The target is a DeoR family transcriptional regulator from Enterobacteriaceae.

Target sequence: MAKPSTSLLKRRLDIAEIVRKNGEIKVDDLAEMLAVSGVTIRNDLNYLEQQGYLKRSFGVAIYTAQAGAPV

Starting nanobody (VHH), numbered sequentially: QVQLVESGGGLVQAGGSLRLSCAASGYIDSIDWMGWFRQAPGKEREGVAAMIISYDITLYADSVKGRFTISRDKGKNTVYLQMDSLKPEDTATYYCAARGEDGDDGEDLQWGQGTQVTVSS

The predicted pose of the binder on its target:
Amino acid sequence: MAKPSTSLLKRRLDIAEIVRKNGEIKVDDLAEMLAVSGVTIRNDLNYLEQQGYLKRSFGVAIYTAQAGAPV
Amino acid sequence: QVQLVESGGGLVQAGGSLRLSCAASGYIDSIDWMGWFRQAPGKEREGVAAMIISYDITLYADSVKGRFTISRDKGKNTVYLQMDSLKPEDTATYYCAARGEDGDDGEDLQWGQGTQVTVSS
Repeated sequence: MAKPSTSLLKRRLDIAEIVRKNGEIKVDDLAEMLAVSGVTIRNDLNYLEQQGYLKRSFGVAIYTAQAGAPV
Repeated sequence: QVQLVESGGGLVQAGGSLRLSCAASGYIDSIDWMGWFRQAPGKEREGVAAMIISYDITLYADSVKGRFTISRDKGKNTVYLQMDSLKPEDTATYYCAARGEDGDDGEDLQWGQGTQVTVSS
């Protein structure tokens, strides 16, 4: 089960794009798409949620970022 | 095609600071994010910091969080990396990278040529 290792930051940027393009996506589907563990994907999603990019609810990641707001 | 030019690298003593700049030119209207990656000899290239341009959302590697700050000049297509409290472990070639919002097949990053940062103890 050796998967190509990518930078943590690059993986989180990829997750951000996937969630934005889908609007919402199951956390388990993200883990499968990126070939990472459930712990890894949850840590990545927690980071993005803290930045306000997405929200997690009931095993789903939901895109919530707004263009330029509140700036 | 986007062209990226880094500047600001150099030699600095541990505990010191450097500020890197990355200017983007060419086909810049659809840049999704710009960021910084670094690579030390014998190691894989790793992400350091990035900014999703449309929302000014910043991301950091855990190893630099609290010490490095990414920012941008809104009037220019330039991102900066302020590097404070530098450690010898931060020694690497630093590369600016960018990705477009409509990355189709081959979501290849655009890379600059790199700038050397060396932190001596």

Every structure and effect described here is a computed prediction rather than a measurement.

## Round 1: S54T

Predicted affinity with S54T shows no real departure from the parent sequence, meaning the best design so far. Binder position 54, in CDR2, makes no steady target contact as either serine or threonine. The added methyl group appears to have nothing to rest against, and serine stays.

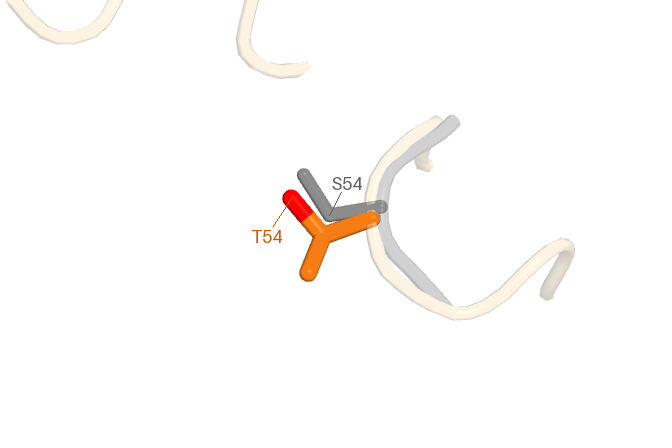
The S54T change, with the old side chain gray and the new one orange; target residues, blue in close-ups, are too distant to be drawn here. These views use one predicted model apiece and draw its polar contacts as dashes; a bond that most other predictions lack is treated as absent in the text.

## Round 2: S54W + I57W + E107R

The modelled effect of S54W + I57W + E107R is reduced target engagement relative to the parent sequence. Of the original residues, only I57 in CDR2 has a steady partner, target Y53. The variant cannot be placed on the target with confidence. Two tryptophans may crowd CDR2, but their effect cannot be separated from the charge reversal in CDR3, and all three changes are dropped.

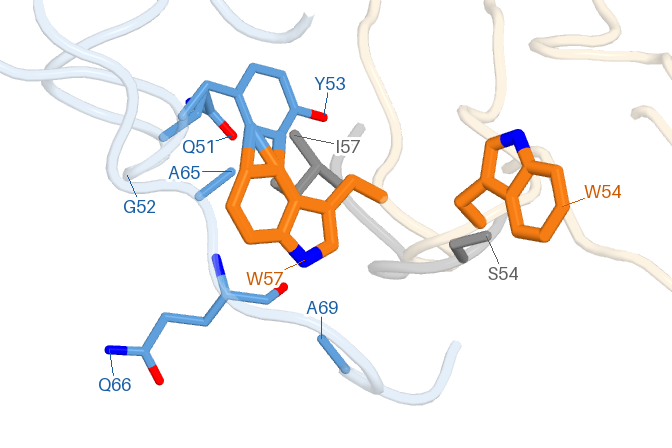
I57W and S54W beside target Q51, G52, Y53, A65, Q66 and A69.

## Round 3: W33F

The binder bearing W33F is predicted to underperform the parent sequence. W33, in CDR1, lies against L13 on a target helix, whereas the phenylalanine variant has no reliable bound position. Phenylalanine is still aromatic and nonpolar, so the size or shape of tryptophan's double ring probably matters. W33 is retained.

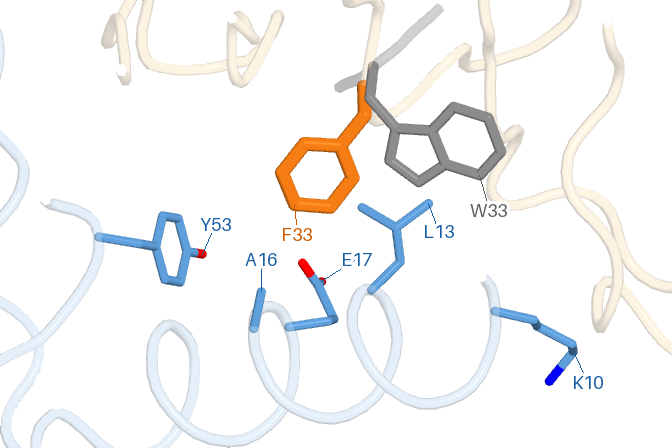
W33F with target K10, L13, A16, E17 and Y53.

## Round 4: E101V

Binding after E101V is predicted to be stronger, and this variant becomes the parent sequence. The CDR3 glutamate only grazes target E17, R20 and K21, while valine rests against R20 and forms a backbone hydrogen bond to it.

Elsewhere, binder D32 gains a salt bridge to target R20, binder G103 a backbone hydrogen bond to target K21, and binder Y55 packing against target Y63. Binder R99 loses its salt bridge to target D14. Valine's branched side chain restricts the backbone, which may help the loop settle along the helix.

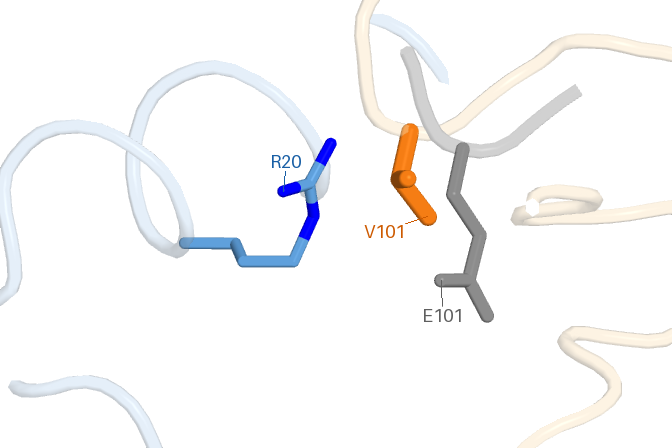
E101V next to target R20.

## Round 5: E107Y

Predicted affinity with E107Y declines from that of the parent sequence, so the change is set aside. Neither residue at this CDR3 position holds a target contact, and the differences appear elsewhere. Binder V101 loses its hydrogen bond to target R20. Binder R99 regains its salt bridge to target D14 but trades one like-charged neighbour, target K21, for another, K10. Any cost therefore seems indirect, arising from how the loop sits.

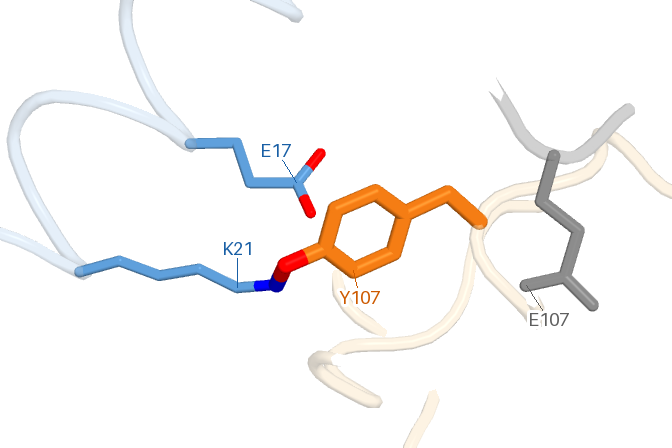
E107Y with target E17 and K21, the old binder laid onto the new pose.

## Round 6: Y55V

The computed effect of Y55V is improved target engagement, making this the new parent sequence. The CDR2 tyrosine lies against target Y53 and Y63 and hydrogen-bonds to Y63. Valine gives up Y63, keeps Y53 and meets the target loop residues A65 and Q66.

Binder I57 also picks up target G52, while in the framework E44 contacts target T6 and G47 forms a backbone hydrogen bond to target S7. A compact side chain may let the whole binder seat better, outweighing the lost hydrogen bond.

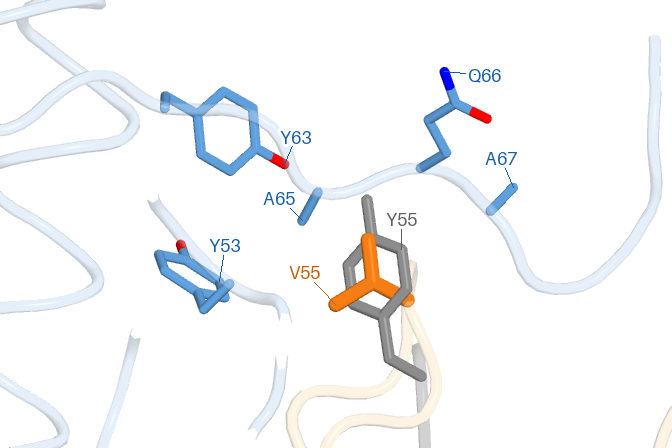
Y55V among target Y53, Y63, A65, Q66 and A67.

## Round 7: E107Y

The binder bearing E107Y, now alongside V55, is predicted to perform like the parent sequence, which stays in place. Position 107 again finds no steady partner. Binder R99 gains a salt bridge to target D14 but approaches the positive K10, and binder D32, E44 and G103 lose their respective contacts with target R20, T6 and K21. These contacts do not explain why the change is tolerated this time.

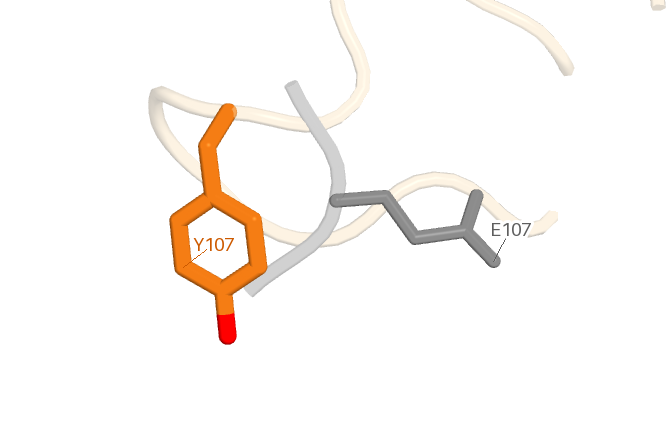
E107Y, with the old binder laid onto the new pose and no target residue near enough to draw.

## Round 8: L59Y

Binding after L59Y is expected to be far weaker than for the parent sequence. L59, in CDR2, nestles among target L9, R12, L13 and Y47, all on helices. With tyrosine, no dependable bound arrangement emerges. The site plausibly suits a branched aliphatic side chain and cannot accommodate a longer, rigid ring with a polar tip. Leucine stays.

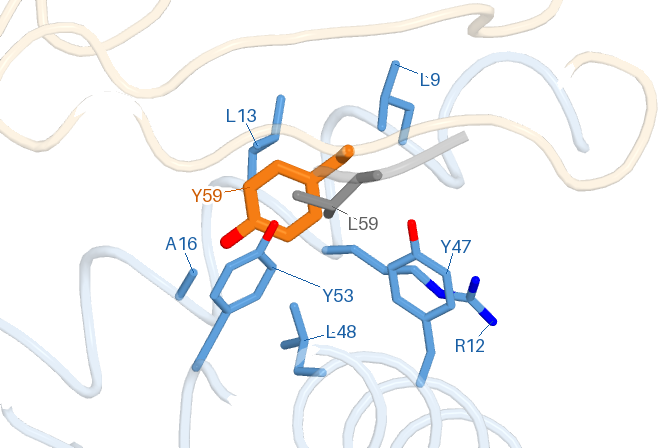
L59Y surrounded by target L9, R12, L13, A16, Y47, L48 and Y53.

## Round 9: W33Y + V55Y + V101E

Predicted affinity with W33Y + V55Y + V101E falls far below that of the parent sequence, and none of the changes is kept. The set replaces the tryptophan covering target K10 and L13, the valine beside target Y53, A65 and Q66, and the valine hydrogen-bonded to target R20. The variant's placement is too uncertain to read new contacts. Undoing two earlier gains probably contributes, so the share due to W33Y is unknown.

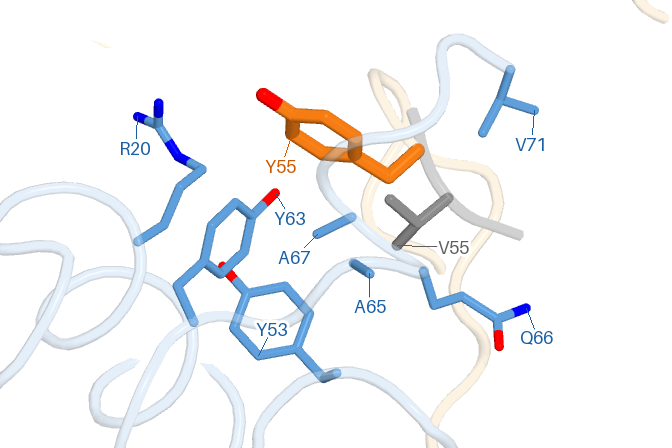
V55Y with target R20, Y53, Y63, A65, Q66, A67 and V71.

## Round 10: I52K + R99L + L109S

The modelled effect of I52K + R99L + L109S is greatly reduced engagement, so the parent sequence stands. In CDR2, I52 contacts target L13 and Y53, whereas lysine keeps L13 and forms salt bridges to D14 and E17. In CDR3, R99L exchanges a salt bridge to target E17 for packing against K10, and L109S leaves target K10 for a hydrogen bond to T6.

These new contacts belong to a different binding pose. Salt bridges that look attractive individually may not compensate for losing the original fit.

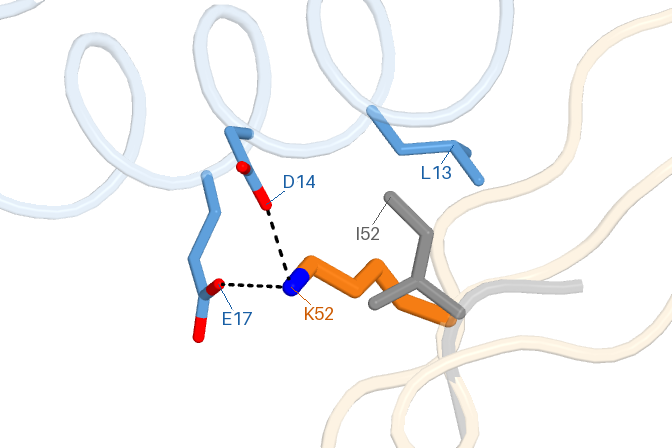
I52K with target L13, D14 and E17, the old binder laid onto the new pose.

## Round 11: W33L

The binder bearing W33L is predicted to underperform the parent sequence by a wide margin and is discarded. Tryptophan spans target K10 and L13, while the leucine variant finds no convincing position. Together with W33F, this suggests that hydrophobicity alone is insufficient. A broad ring may be needed to cover both the leucine and the carbon stem of the lysine on the target.

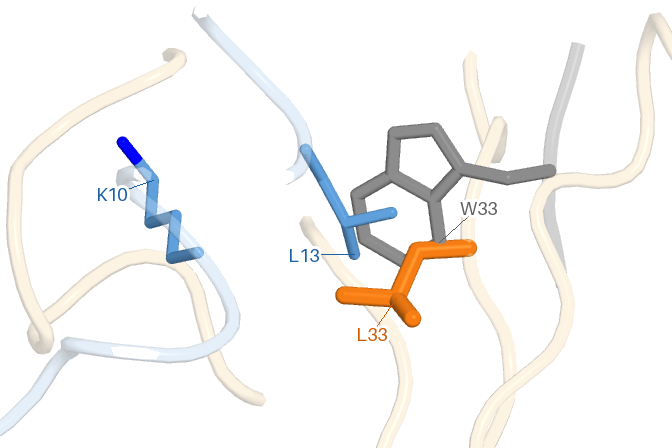
W33L facing target K10 and L13.

## Round 12: V55F

Binding after V55F is predicted to be weaker, so the parent sequence keeps valine. Phenylalanine still touches target Y53 and A65 but loses Q66. Binder T58 gains a backbone hydrogen bond to target Y47, while binder E44 and I57 lose target T6 and G52, contacts that arrived with valine. Both aromatic residues tried at 55 fare worse than valine, which points to a preference for a compact side chain.

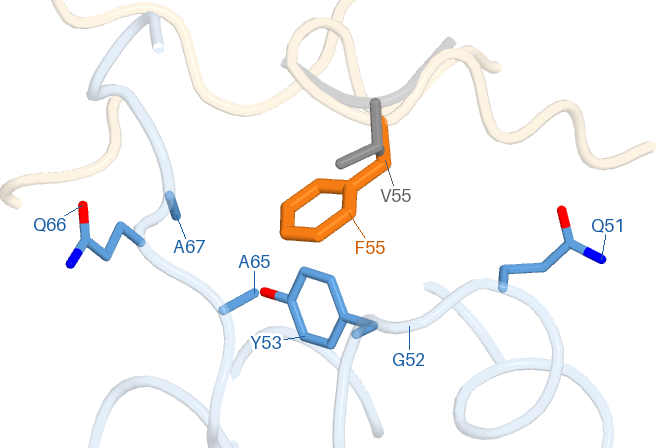
V55F with target Q51, G52, Y53, A65, Q66 and A67, the old binder laid onto the new pose.

## Round 13: A50W

Predicted affinity with A50W drops steeply from that of the parent sequence. The methyl group of A50, in CDR2, sits directly against target L13, and the tryptophan variant cannot be positioned reliably. Where alanine already reaches the target, there is probably no room for so large a ring. A50 remains.

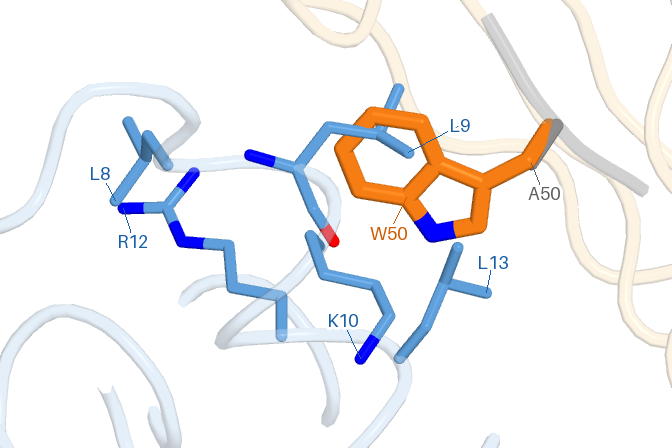
A50W with target L8, L9, K10, R12 and L13, the variant laid onto the earlier design's pose.

## Round 14: D56Y

Computed target engagement with D56Y is comparable to that of the parent sequence. The CDR2 aspartate has no lasting contact, while tyrosine reaches P70 near the end of the target chain. Binder I57 meanwhile loses target G52. The gain and loss may cancel, or both may matter little, and the change is not carried forward.

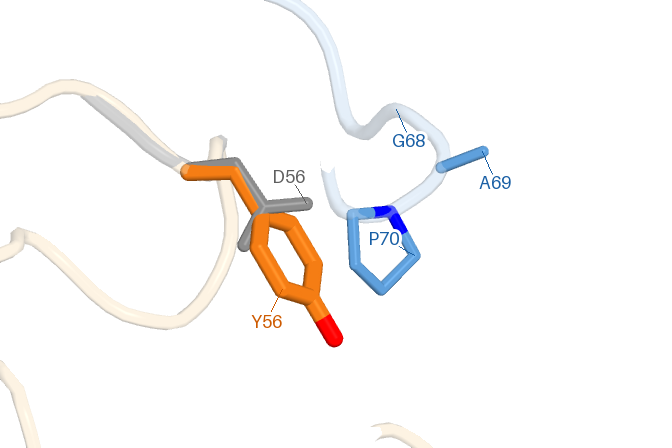
D56Y near target G68, A69 and P70.

## Round 15: L59V + R99Y + V101W

The binder bearing L59V + R99Y + V101W is predicted to fall far short of the parent sequence and is dropped. V59 keeps leucine's partners, target L9, R12, L13 and Y47. R99Y trades the salt bridge to target E17 for packing against K10, and V101W loses the hydrogen bond to target R20 with no steady replacement.

The pose also shifts. Binder F37 moves from target K10 to T6, binder V55 and I57 meet target R20 and A16, and binder D32 and E44 lose target R20 and T6. Weakened anchoring around target E17 and R20 is a plausible cause, but no single change can be blamed.

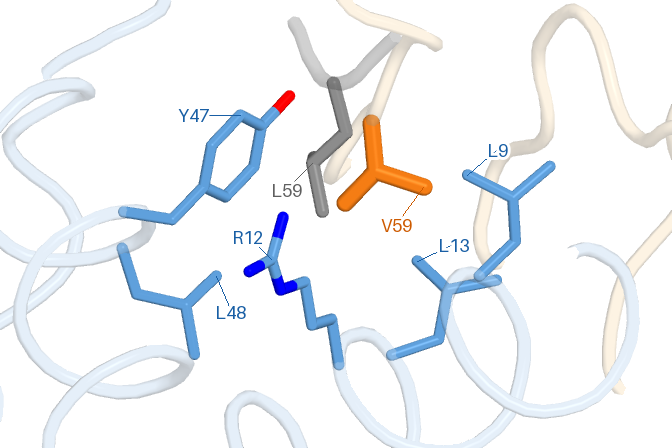
L59V among target L9, R12, L13, Y47 and L48.

## Round 16: G100L + E107Y + L109P

Binding after G100L + E107Y + L109P is predicted to be stronger, and all three CDR3 changes enter the parent sequence. Position 100 has no steady contact before or after, and proline at 109 meets target K10 as leucine does. Unlike the unengaged glutamate, Y107 lies across target D14, E17 and I18 and makes a backbone hydrogen bond to K10.

E107Y alone brings no gain on the same parent sequence in round 7, so at least one companion change appears necessary. Replacing glycine and introducing proline both restrict a backbone, and either could help present the ring to the helix.

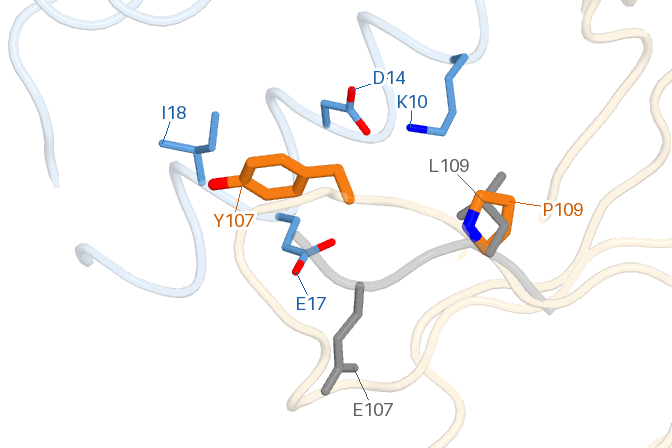
E107Y and L109P with target K10, D14, E17 and I18, the old binder laid onto the new pose.

## Round 17: Y107F

Predicted affinity with Y107F is about level with that of the parent sequence, which keeps tyrosine. Phenylalanine preserves the packing against target D14, E17 and I18 and the backbone hydrogen bond to K10. Because only the hydroxyl is removed, the ring and backbone seem to supply what this position contributes.

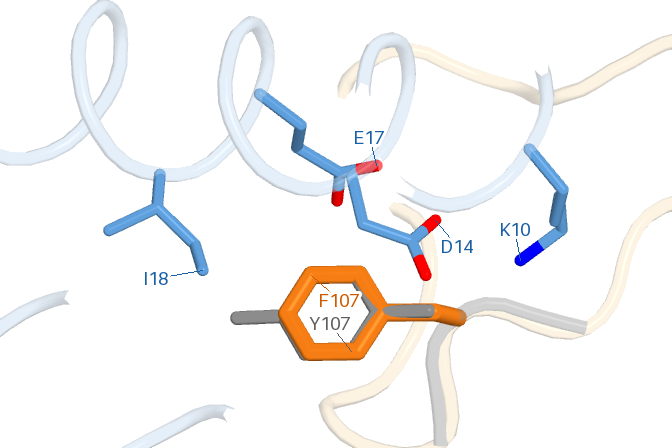
Y107F against target K10, D14, E17 and I18.

## Round 18: S54P + Y107G + P109G

The modelled effect of S54P + Y107G + P109G is reduced engagement relative to the parent sequence, so the set is not adopted. Position 54 only brushes target A67 either way. The glycines lose the contacts that Y107 and P109 make with the target helix. Binder V101 and G103 also lose their hydrogen bonds to target R20 and K21, and binder V55 leaves target Y53. Lost packing and a more flexible CDR3 would fit this result, although a cost from S54P cannot be excluded.

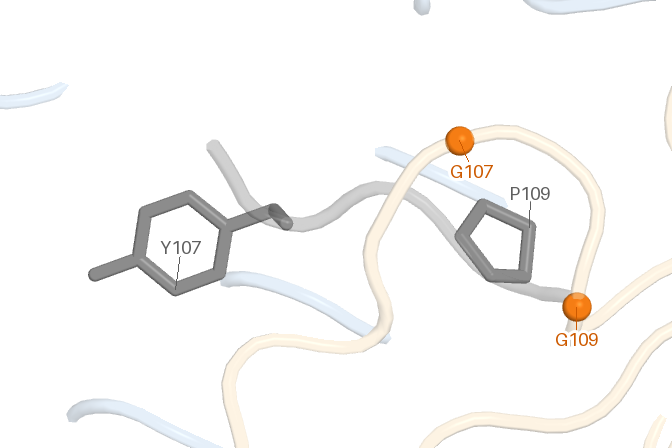
Y107G and P109G, with the old binder laid onto the new pose and no target residue near enough to draw.

## The resulting design

The best design is the one from round 16: QVQLVESGGGLVQAGGSLRLSCAASGYIDSIDWMGWFRQAPGKEREGVAAMIISVDITLYADSVKGRFTISRDKGKNTVYLQMDSLKPEDTATYYCAARLVDGDDGYDPQWGQGTQVTVSS

It carries Y55V + G100L + E101V + E107Y + L109P and is predicted to bind far better than the starting nanobody, with moderate confidence in the modelled interface.

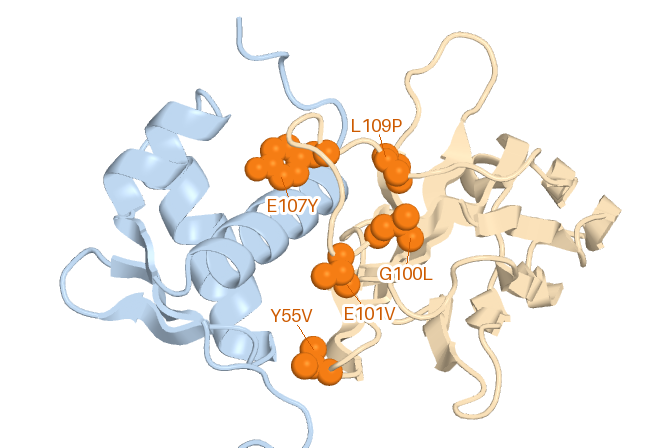
The whole final complex, with the target pale blue, the binder pale orange and the side chains that differ from the start as orange spheres.

## What this target wants from a binder

The predictions favor a closely fitted nonpolar core around target L13, built from a broad tryptophan at binder position 33, a small alanine at 50 and a leucine at 59 that also reaches target L9 and Y47. Beside it, binder I52, V55 and I57 gather around target Y53, with compact valine preferred at 55. The framework adds packing from F37 and E44 against target K10 and T6, and backbone hydrogen bonds from G47 and Y60 to target S7 and Y47.

Along the charged part of the target helix, the favored design pairs binder D32 with target R20 and binder R99 with target E17, though neither pair is tested in isolation. Valine is preferred to glutamate at 101, with backbone hydrogen bonds from binder V101 and G103 to target R20 and K21. Either tyrosine or phenylalanine at 107 can cover target D14, E17 and I18, a contact seen only in the loop that also carries L100 and P109.

The predictions argue against shrinking W33, placing aromatic rings at 50, 55 or 59, and, less certainly, stripping 107 and 109 to glycine. They also give little reason to pursue new contacts at the edge of the interface, or new salt bridges that come at the expense of the established pose.